# Mutating a minibinder against a Streptococcus condensation domain-containing protein

The target is a condensation domain-containing protein from Streptococcus, possibly just one domain of it.

Target sequence: MEHYNLTNAQKRIIYTEEIYCEPRISNEGGFYKISTPFNLYKLLDAVVAVLNSSKIFRTTFLLKNDEIIQKYRDCKFDHSIVNIFFDKNEFENYKRVCLNSKFDIYNDFLFKFGVYQNEDGGQLFVMFHHSIVDAYSIGLIAGAIFDIYNGHEFNIGTEYIEYLQEEQRYFESKKLFLFKWITILQNG

Starting binder: MYVLLRIVQPAPDDDDPRPDRTGPATVIVQRSGEVPDPDDPEGGETRSVPGLPYEDAFVVRRLYMESVPPDERFRFVLQREVRLAA

This is the structural model for those sequences.
Amino acid sequence: MEHYNLTNAQKRIIYTEEIYCEPRISNEGGFYKISTPFNLYKLLDAVVAVLNSSKIFRTTFLLKNDEIIQKYRDCKFDHSIVNIFFDKNEFENYKRVCLNSKFDIYNDFLFKFGVYQNEDGGQLFVMFHHSIVDAYSIGLIAGAIFDIYNGHEFNIGTEYIEYLQEEQRYFESKKLFLFKWITILQNG
Amino acid sequence: MYVLLRIVQPAPDDDDPRPDRTGPATVIVQRSGEVPDPDDPEGGETRSVPGLPYEDAFVVRRLYMESVPPDERFRFVLQREVRLAA
Repeated sequence: MEHYNLTNAQKRIIYTEEIYCEPRISNEGGFYKISTPFNLYKLLDAVVAVLNSSKIFRTTFLLKNDEIIQKYRDCKFDHSIVNIFFDKNEFENYKRVCLNSKFDIYNDFLFKFGVYQNEDGGQLFVMFHHSIVDAYSIGLIAGAIFDIYNGHEFNIGTEYIEYLQEEQRYFESKKLFLFKWITILQNG
Repeated sequence: MYVLLRIVQPAPDDDDPRPDRTGPATVIVQRSGEVPDPDDPEGGETRSVPGLPYEDAFVVRRLYMESVPPDERFRFVLQREVRLAA
């Protein structure tokens, strides 16, 4: 089975988590309000399609010779990987527990998904360990899920790596121009 | 302290529930001592930048996240309001 060294970014993230002894420092989450009635199983199909589209979601870590390395599990996801809620209080509690919990990077998948549904709509909750996503990637993942749900074709898999590379180039090309908005967001 | 970062789009003109990846979006930042409730956004202090192209909103969100001091133990919660077809 192939094993891989951590990237420099992954080393920094994982060893920072060890130094601070704060499990929540590596949790990156998103809440996506759904403002119309929706087909639950269709949304679950979209989530699962995205999760099965890339090996990054099958990442797990292990100790070898006192060093942390990574590998990709040989698995395929189904609807059971998504937690489903029809009671708002249970869903809110799930989000709170997830955001305040430490990922077991050696034994668990590095993501959590929750879907809440009521008569008028609902919410998609996503959370990832920062070692496999950043804020940019979470937005791409959520966008892909909703595009698939809405019938848009989206090339998944190795195309995600190319897409992330294109988005990094976009970020670099725009960051100086768009930095002006940070002052407004920080200070009003 | 929690920092909720939202990207919100208005409903499409024809009540199309699909997200518009090229349409306007608003970046909203909300700072709160508790995990923000997306259905009750009035908690905490809120700032926003409206009318950005969708991809620009993600750039702004990333720049804001990178601007948070590393010693402030914040939670970055990303939110987007979307409409879905039945």

All structures and binding outcomes here are computer predictions, not measurements.

## V29->F, R62->W, E81->Y

Q: What do aromatics at binder strand positions 29 and 81 and helix position 62 do?

A: Predicted affinity falls, and the starting design stays. Originally, V29 touches target L185, E81 touches target S35, and R62 hydrogen-bonds to target Q168. The mutant cannot be placed reliably, so its contacts offer no explanation.

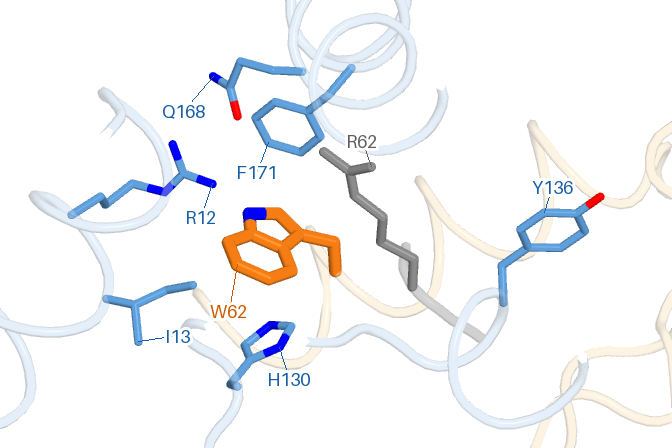
R62->W near target Q168 and F171, with the old side chain gray, the new one orange and target residues blue. In every panel, a dashed line is a polar contact in that particular model; some don't hold up in repeat predictions, and the text doesn't count them.

## R21->E, D37->F, R62->T, L84->F

Q: How do these loop mutations fare alongside threonine in the helix?

A: The modelled interaction is about the same, so none is kept. Binder F84 retains leucine's hydrophobic partners, target I34, F38, F146 and Y149, and adds L43. Binder E21 gains a hydrogen bond to target Y136, while bonds from positions 37 and 62 to target K88 and Q168 disappear. Gains and losses may cancel.

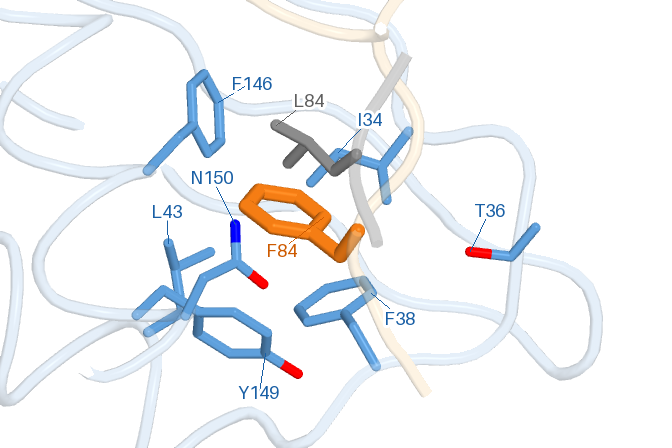
L84->F among target I34, F38, L43, F146 and Y149.

## R21->L, L52->A, L63->Q, L84->I

Q: What follows from replacing three binder leucines and adding one in a loop?

A: The calculation disfavors this mutant, which has no dependable pose and is dropped. Binder L52 had rested on target W181, and L63 on a helical patch including target F171, L178 and I182. Smaller or polar replacements plausibly cover that surface poorly.

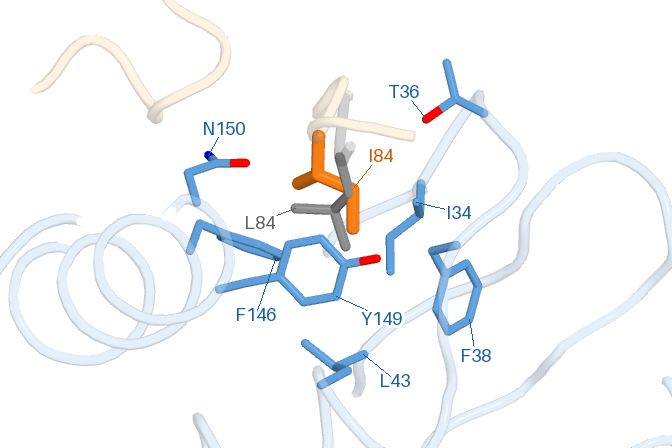
L84->I beside target I34, F38, F146 and Y149.

## D56->E, R62->D, L78->F

Q: Do these acidic helix substitutions and a strand phenylalanine matter?

A: Predicted affinity hardly moves, and they are not adopted. Binder position 56 loses its bonds to target Y170 and K174, and 62 its bond to Q168, suggesting these are dispensable. Binder F78 keeps backbone pairing with target F31 and leans on Y32.

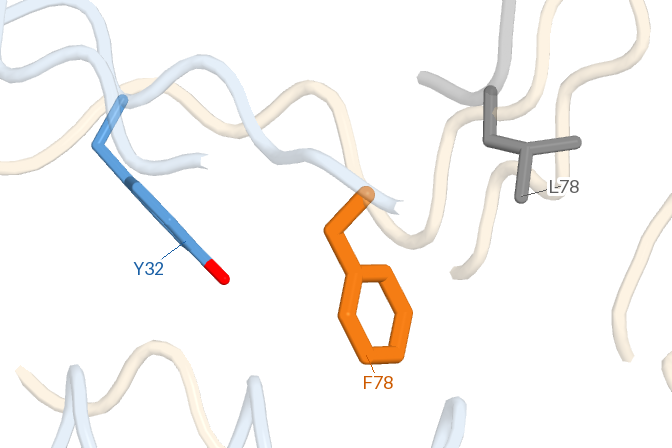
L78->F near target Y32, with the old binder superimposed on the new pose.

## P38->Q, L52->W, D56->I

Q: What happens when a loop, a strand and the helix change together?

A: The modelled interaction gets weaker, and the mutant is discarded. Beforehand, binder P38 touches target F31, L52 touches target W181, and D56 forms a salt bridge with target K174. No trustworthy pose emerges to show which change matters.

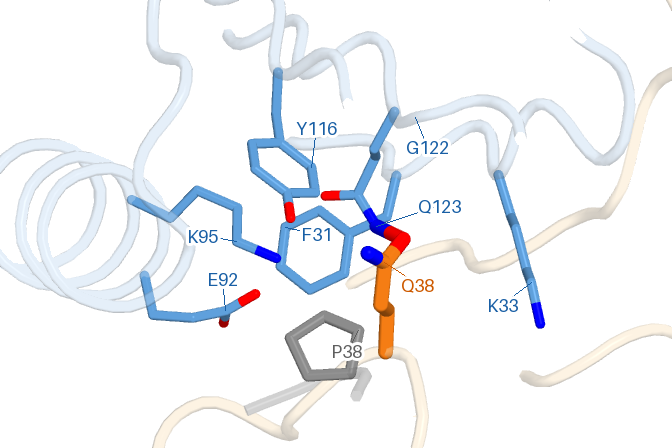
P38->Q near target F31, K33, E92 and K95.

## L4->F, R61->E, R75->Y, V77->A

Q: How does a charge reversal in the helix fare with three strand mutations?

A: The calculation is indifferent, so the starting design stays. Binder Y75 trades arginine's like-charge approach to target R24 for packing against G29, F31 and L99, while binder A77 still reaches target F31. Positions 4 and 61 make little contact.

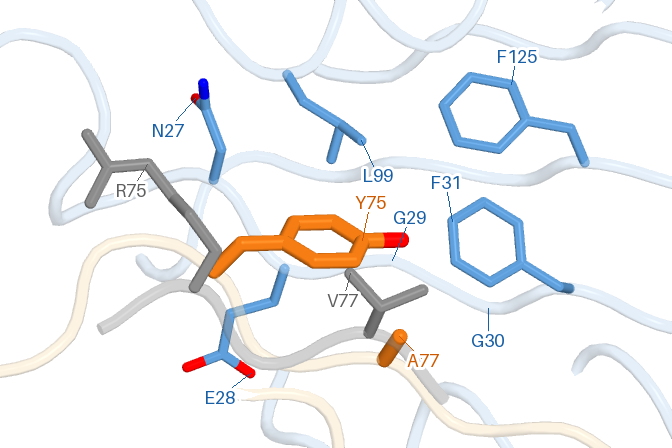
R75->Y and V77->A near target G29, F31 and L99.

## S48->N, F76->Y, L78->I, E81->L

Q: What comes of mutations confined to the binder's strands?

A: Expected affinity stays level, and none is retained. Binder I78 loses packing against target A135 and I138 but keeps its backbone hydrogen bonds to G29 and F31, which may matter more. Binder Y76 and L81 meet target E28 and K33, respectively.

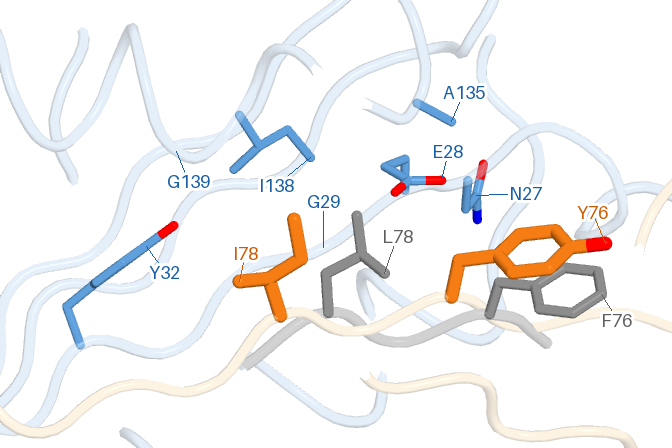
L78->I and F76->Y near target E28, G29, A135 and I138.

## L63->P, Y64->Q, E81->K

Q: What do proline and glutamine in the helix do, together with a strand lysine?

A: They are expected to reduce affinity and are dropped. Binder L63 and Y64 had covered target helical residues including L178, I182 and L185. The mutant's placement is uncertain, but it probably sacrifices hydrophobic packing, and proline also tends to break helices.

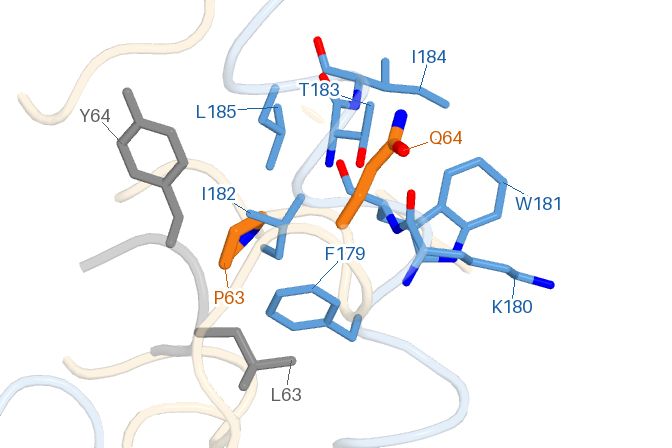
L63->P and Y64->Q, overlaid on the earlier pose, near target F179, I182 and L185.

## V60->M, R62->F, L78->M

Q: How does the binder respond to new hydrophobic residues in its helix and last strand?

A: Predicted affinity falls, with no credible pose, and the mutant is set aside. Binder V60 had nestled against target L178 and W181, R62 against F171, and L78 against A135 and I138. Crowding along the helix is one possible cause.

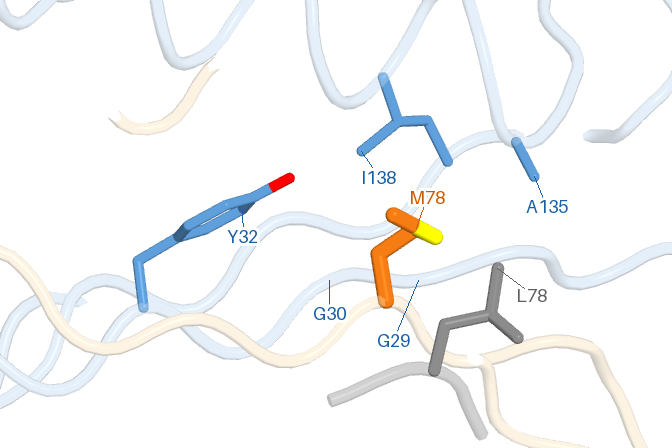
L78->M near target Y32, A135 and I138.

## L78->D, V82->N, R83->I

Q: What if the last strand turns more polar and the following loop gains isoleucine?

A: The modelled interaction holds steady, and nothing is carried forward. Binder D78 and N82 preserve backbone pairing with target G29, F31, K33 and S35, and add hydrogen bonds to Y32 and K33. Position 83 still touches target T36. Backbone pairing probably explains this tolerance.

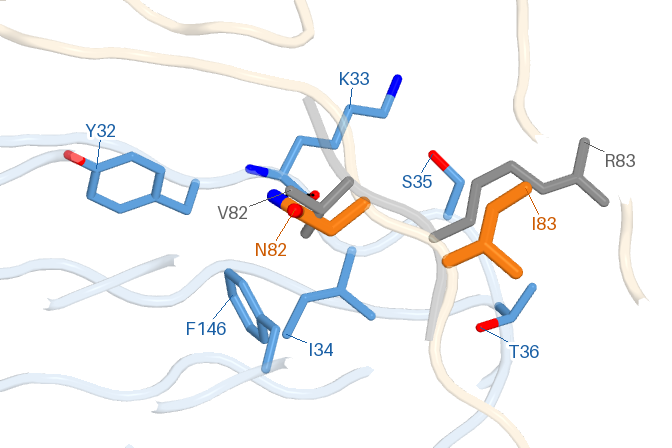
V82->N and R83->I near target K33, S35, T36 and F146.

## D37->E, V49->E, D56->G, F58->W

Q: What results from loop and strand glutamates, plus glycine and tryptophan in the helix?

A: The combination is disfavored by the calculation and dropped. Binder V49 had packed against target W181 and L185, an unwelcoming surface for a charge, and glycine may loosen the helix where D56 met target K174. Without a reliable pose, both remain guesses.

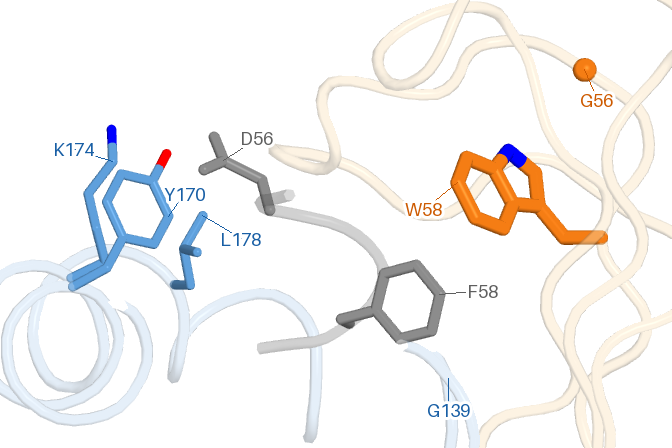
D56->G and F58->W, overlaid on the earlier pose, near target G139, Y170, K174 and L178.

## Y2->D, M65->L, R73->K, F74->Y

Q: What does aspartate in the first strand do, with conservative swaps in the helix and last strand?

A: Predicted affinity rises sharply, making this the best design so far. The mutated residues at most graze the target, before or after. Elsewhere, binder E55 and R75 gain hydrogen bonds to target Y136 and N100, and binder D71 meets target Y20. The binder may settle differently, but no single mutation can be credited.

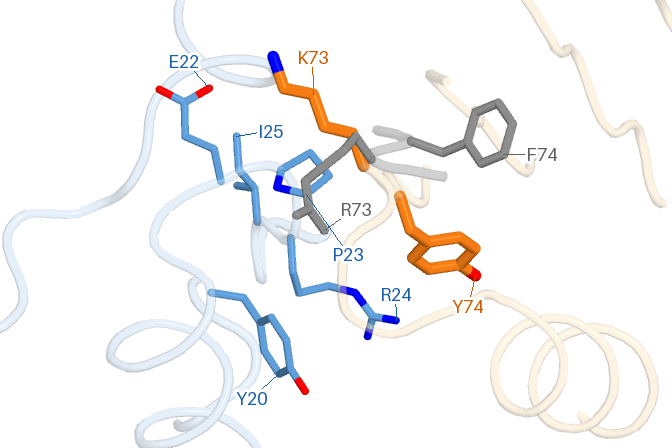
R73->K and F74->Y near target E22, P23, R24 and I25.

## R31->T, V35->S, V49->I, F76->Q

Q: On this new background, how do three neutral polar residues and a strand isoleucine fare?

A: The modelled interaction gets much weaker, and the mutant is rejected. Binder Q76 keeps backbone pairing but loses phenylalanine's packing against target A135 and I138. Binder T31 loses hydrogen bonds to the backbone of target L185 and Q186, and binder S35 leaves target N100. Since position 49 keeps its partners, those losses are the likelier causes.

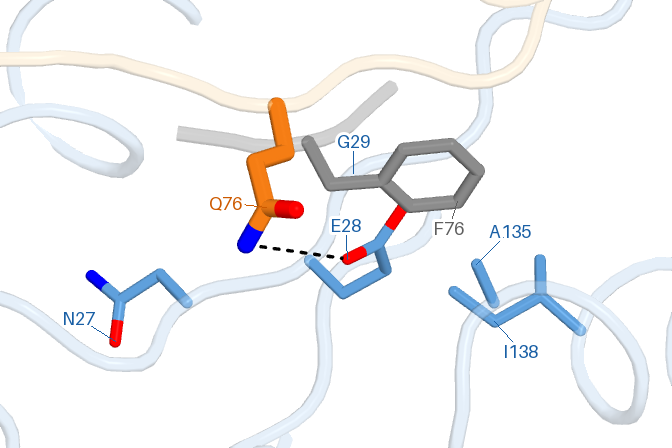
F76->Q near target E28, G29, A135 and I138.

## P17->A, F58->M, L65->R

Q: What does a loop alanine do alongside methionine and arginine in the helix?

A: The calculation favors this mutant, which becomes the best design so far. Binder A17 now reaches target F146, and its neighbor R18 meets target L140 and G143, perhaps because removing proline frees the loop. Binder M58 still contacts target A135 and Y136. The predicted gain comes despite binder R65 and D16 nearing like charges, target R24 and D147.

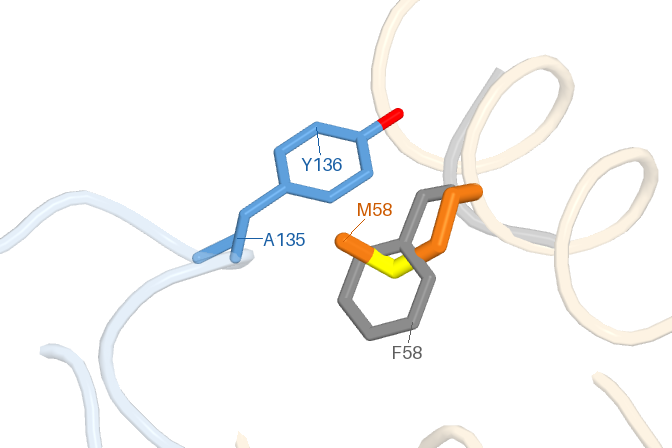
F58->M beside target A135 and Y136.

## D56->L, V60->I, E81->H, A85->R

Q: What about a more hydrophobic helix, with two mutations near the binder's C-terminus?

A: Predicted affinity falls steeply, so none is kept. Binder L56 exchanges polar bonds with target Y170 and K174 for packing, and I60 touches more of that target helix. Binder H81 shifts from target S35 to K33, and R85 keeps its backbone bond. The distant binder loop loses contact with target F146 and L140, which may contribute.

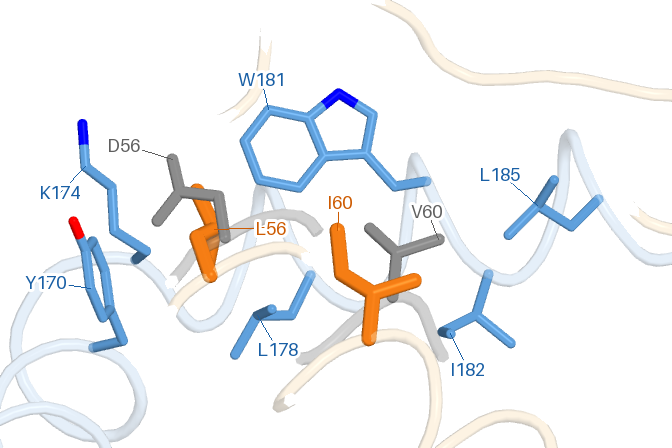
V60->I and D56->L near target Y170, K174, L178 and W181.

## L63->A, F76->Y, V77->I

Q: How does alanine in the helix fare with slightly larger strand residues?

A: This mutant is expected to reduce affinity and is not adopted. Binder A63 no longer reaches target K175 and L178. Binder Y76 and I77 keep their packing partners, though Y76 loses a backbone bond to target N27. Shortening L63 is the likeliest cause, but it is not tested alone.

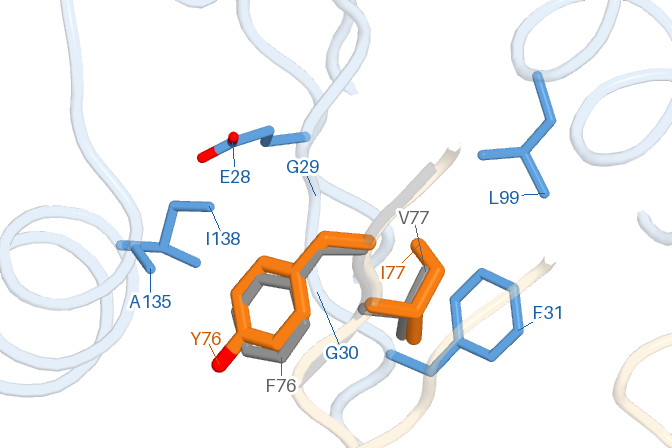
F76->Y and V77->I near target E28, F31, L99, A135 and I138.

## The final design

The overall best carries Y2->D, P17->A, F58->M, M65->R (by way of leucine), R73->K and F74->Y. Its modelled interaction is far stronger than the starting design's.

Final binder: MDVLLRIVQPAPDDDDARPDRTGPATVIVQRSGEVPDPDDPEGGETRSVPGLPYEDAMVVRRLYRESVPPDEKYRFVLQREVRLAA

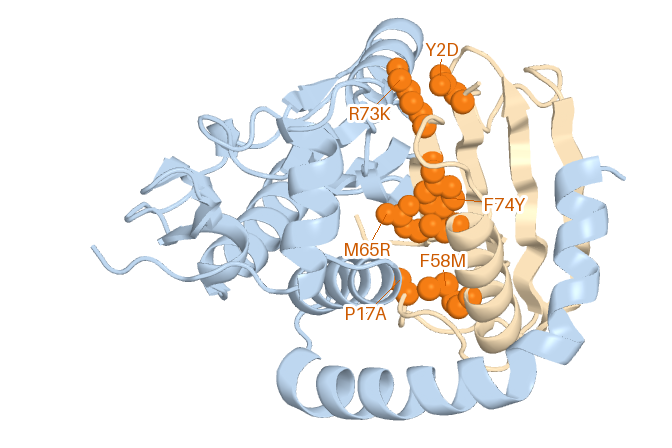
The final complex, with the target pale blue, the binder pale orange and side chains that differ from the start as orange spheres.

## What this target wants

The predictions favor a binder strand, positions 76 to 82, that pairs its backbone with target N27 through S35. Side chains at 78 and 82 can vary, whereas 76 appears to suit an aromatic against target A135 and I138. Leucine or phenylalanine at 84 fills the hydrophobic site around target F38 and F146.

They also favor covering the target helix from F171 to L185 with binder V49, L52, V59, V60, L63 and Y64, beside an acidic residue at 56. Binder R31 and the loop bearing A17 and R18 extend the interface.

Mutations always come in groups here, so the warnings are inferences: avoid small, polar or helix-breaking residues at 63, glutamine at 76, aromatics at 62, extra bulk at 60, replacing V49 or L52, and removing the acid at 56.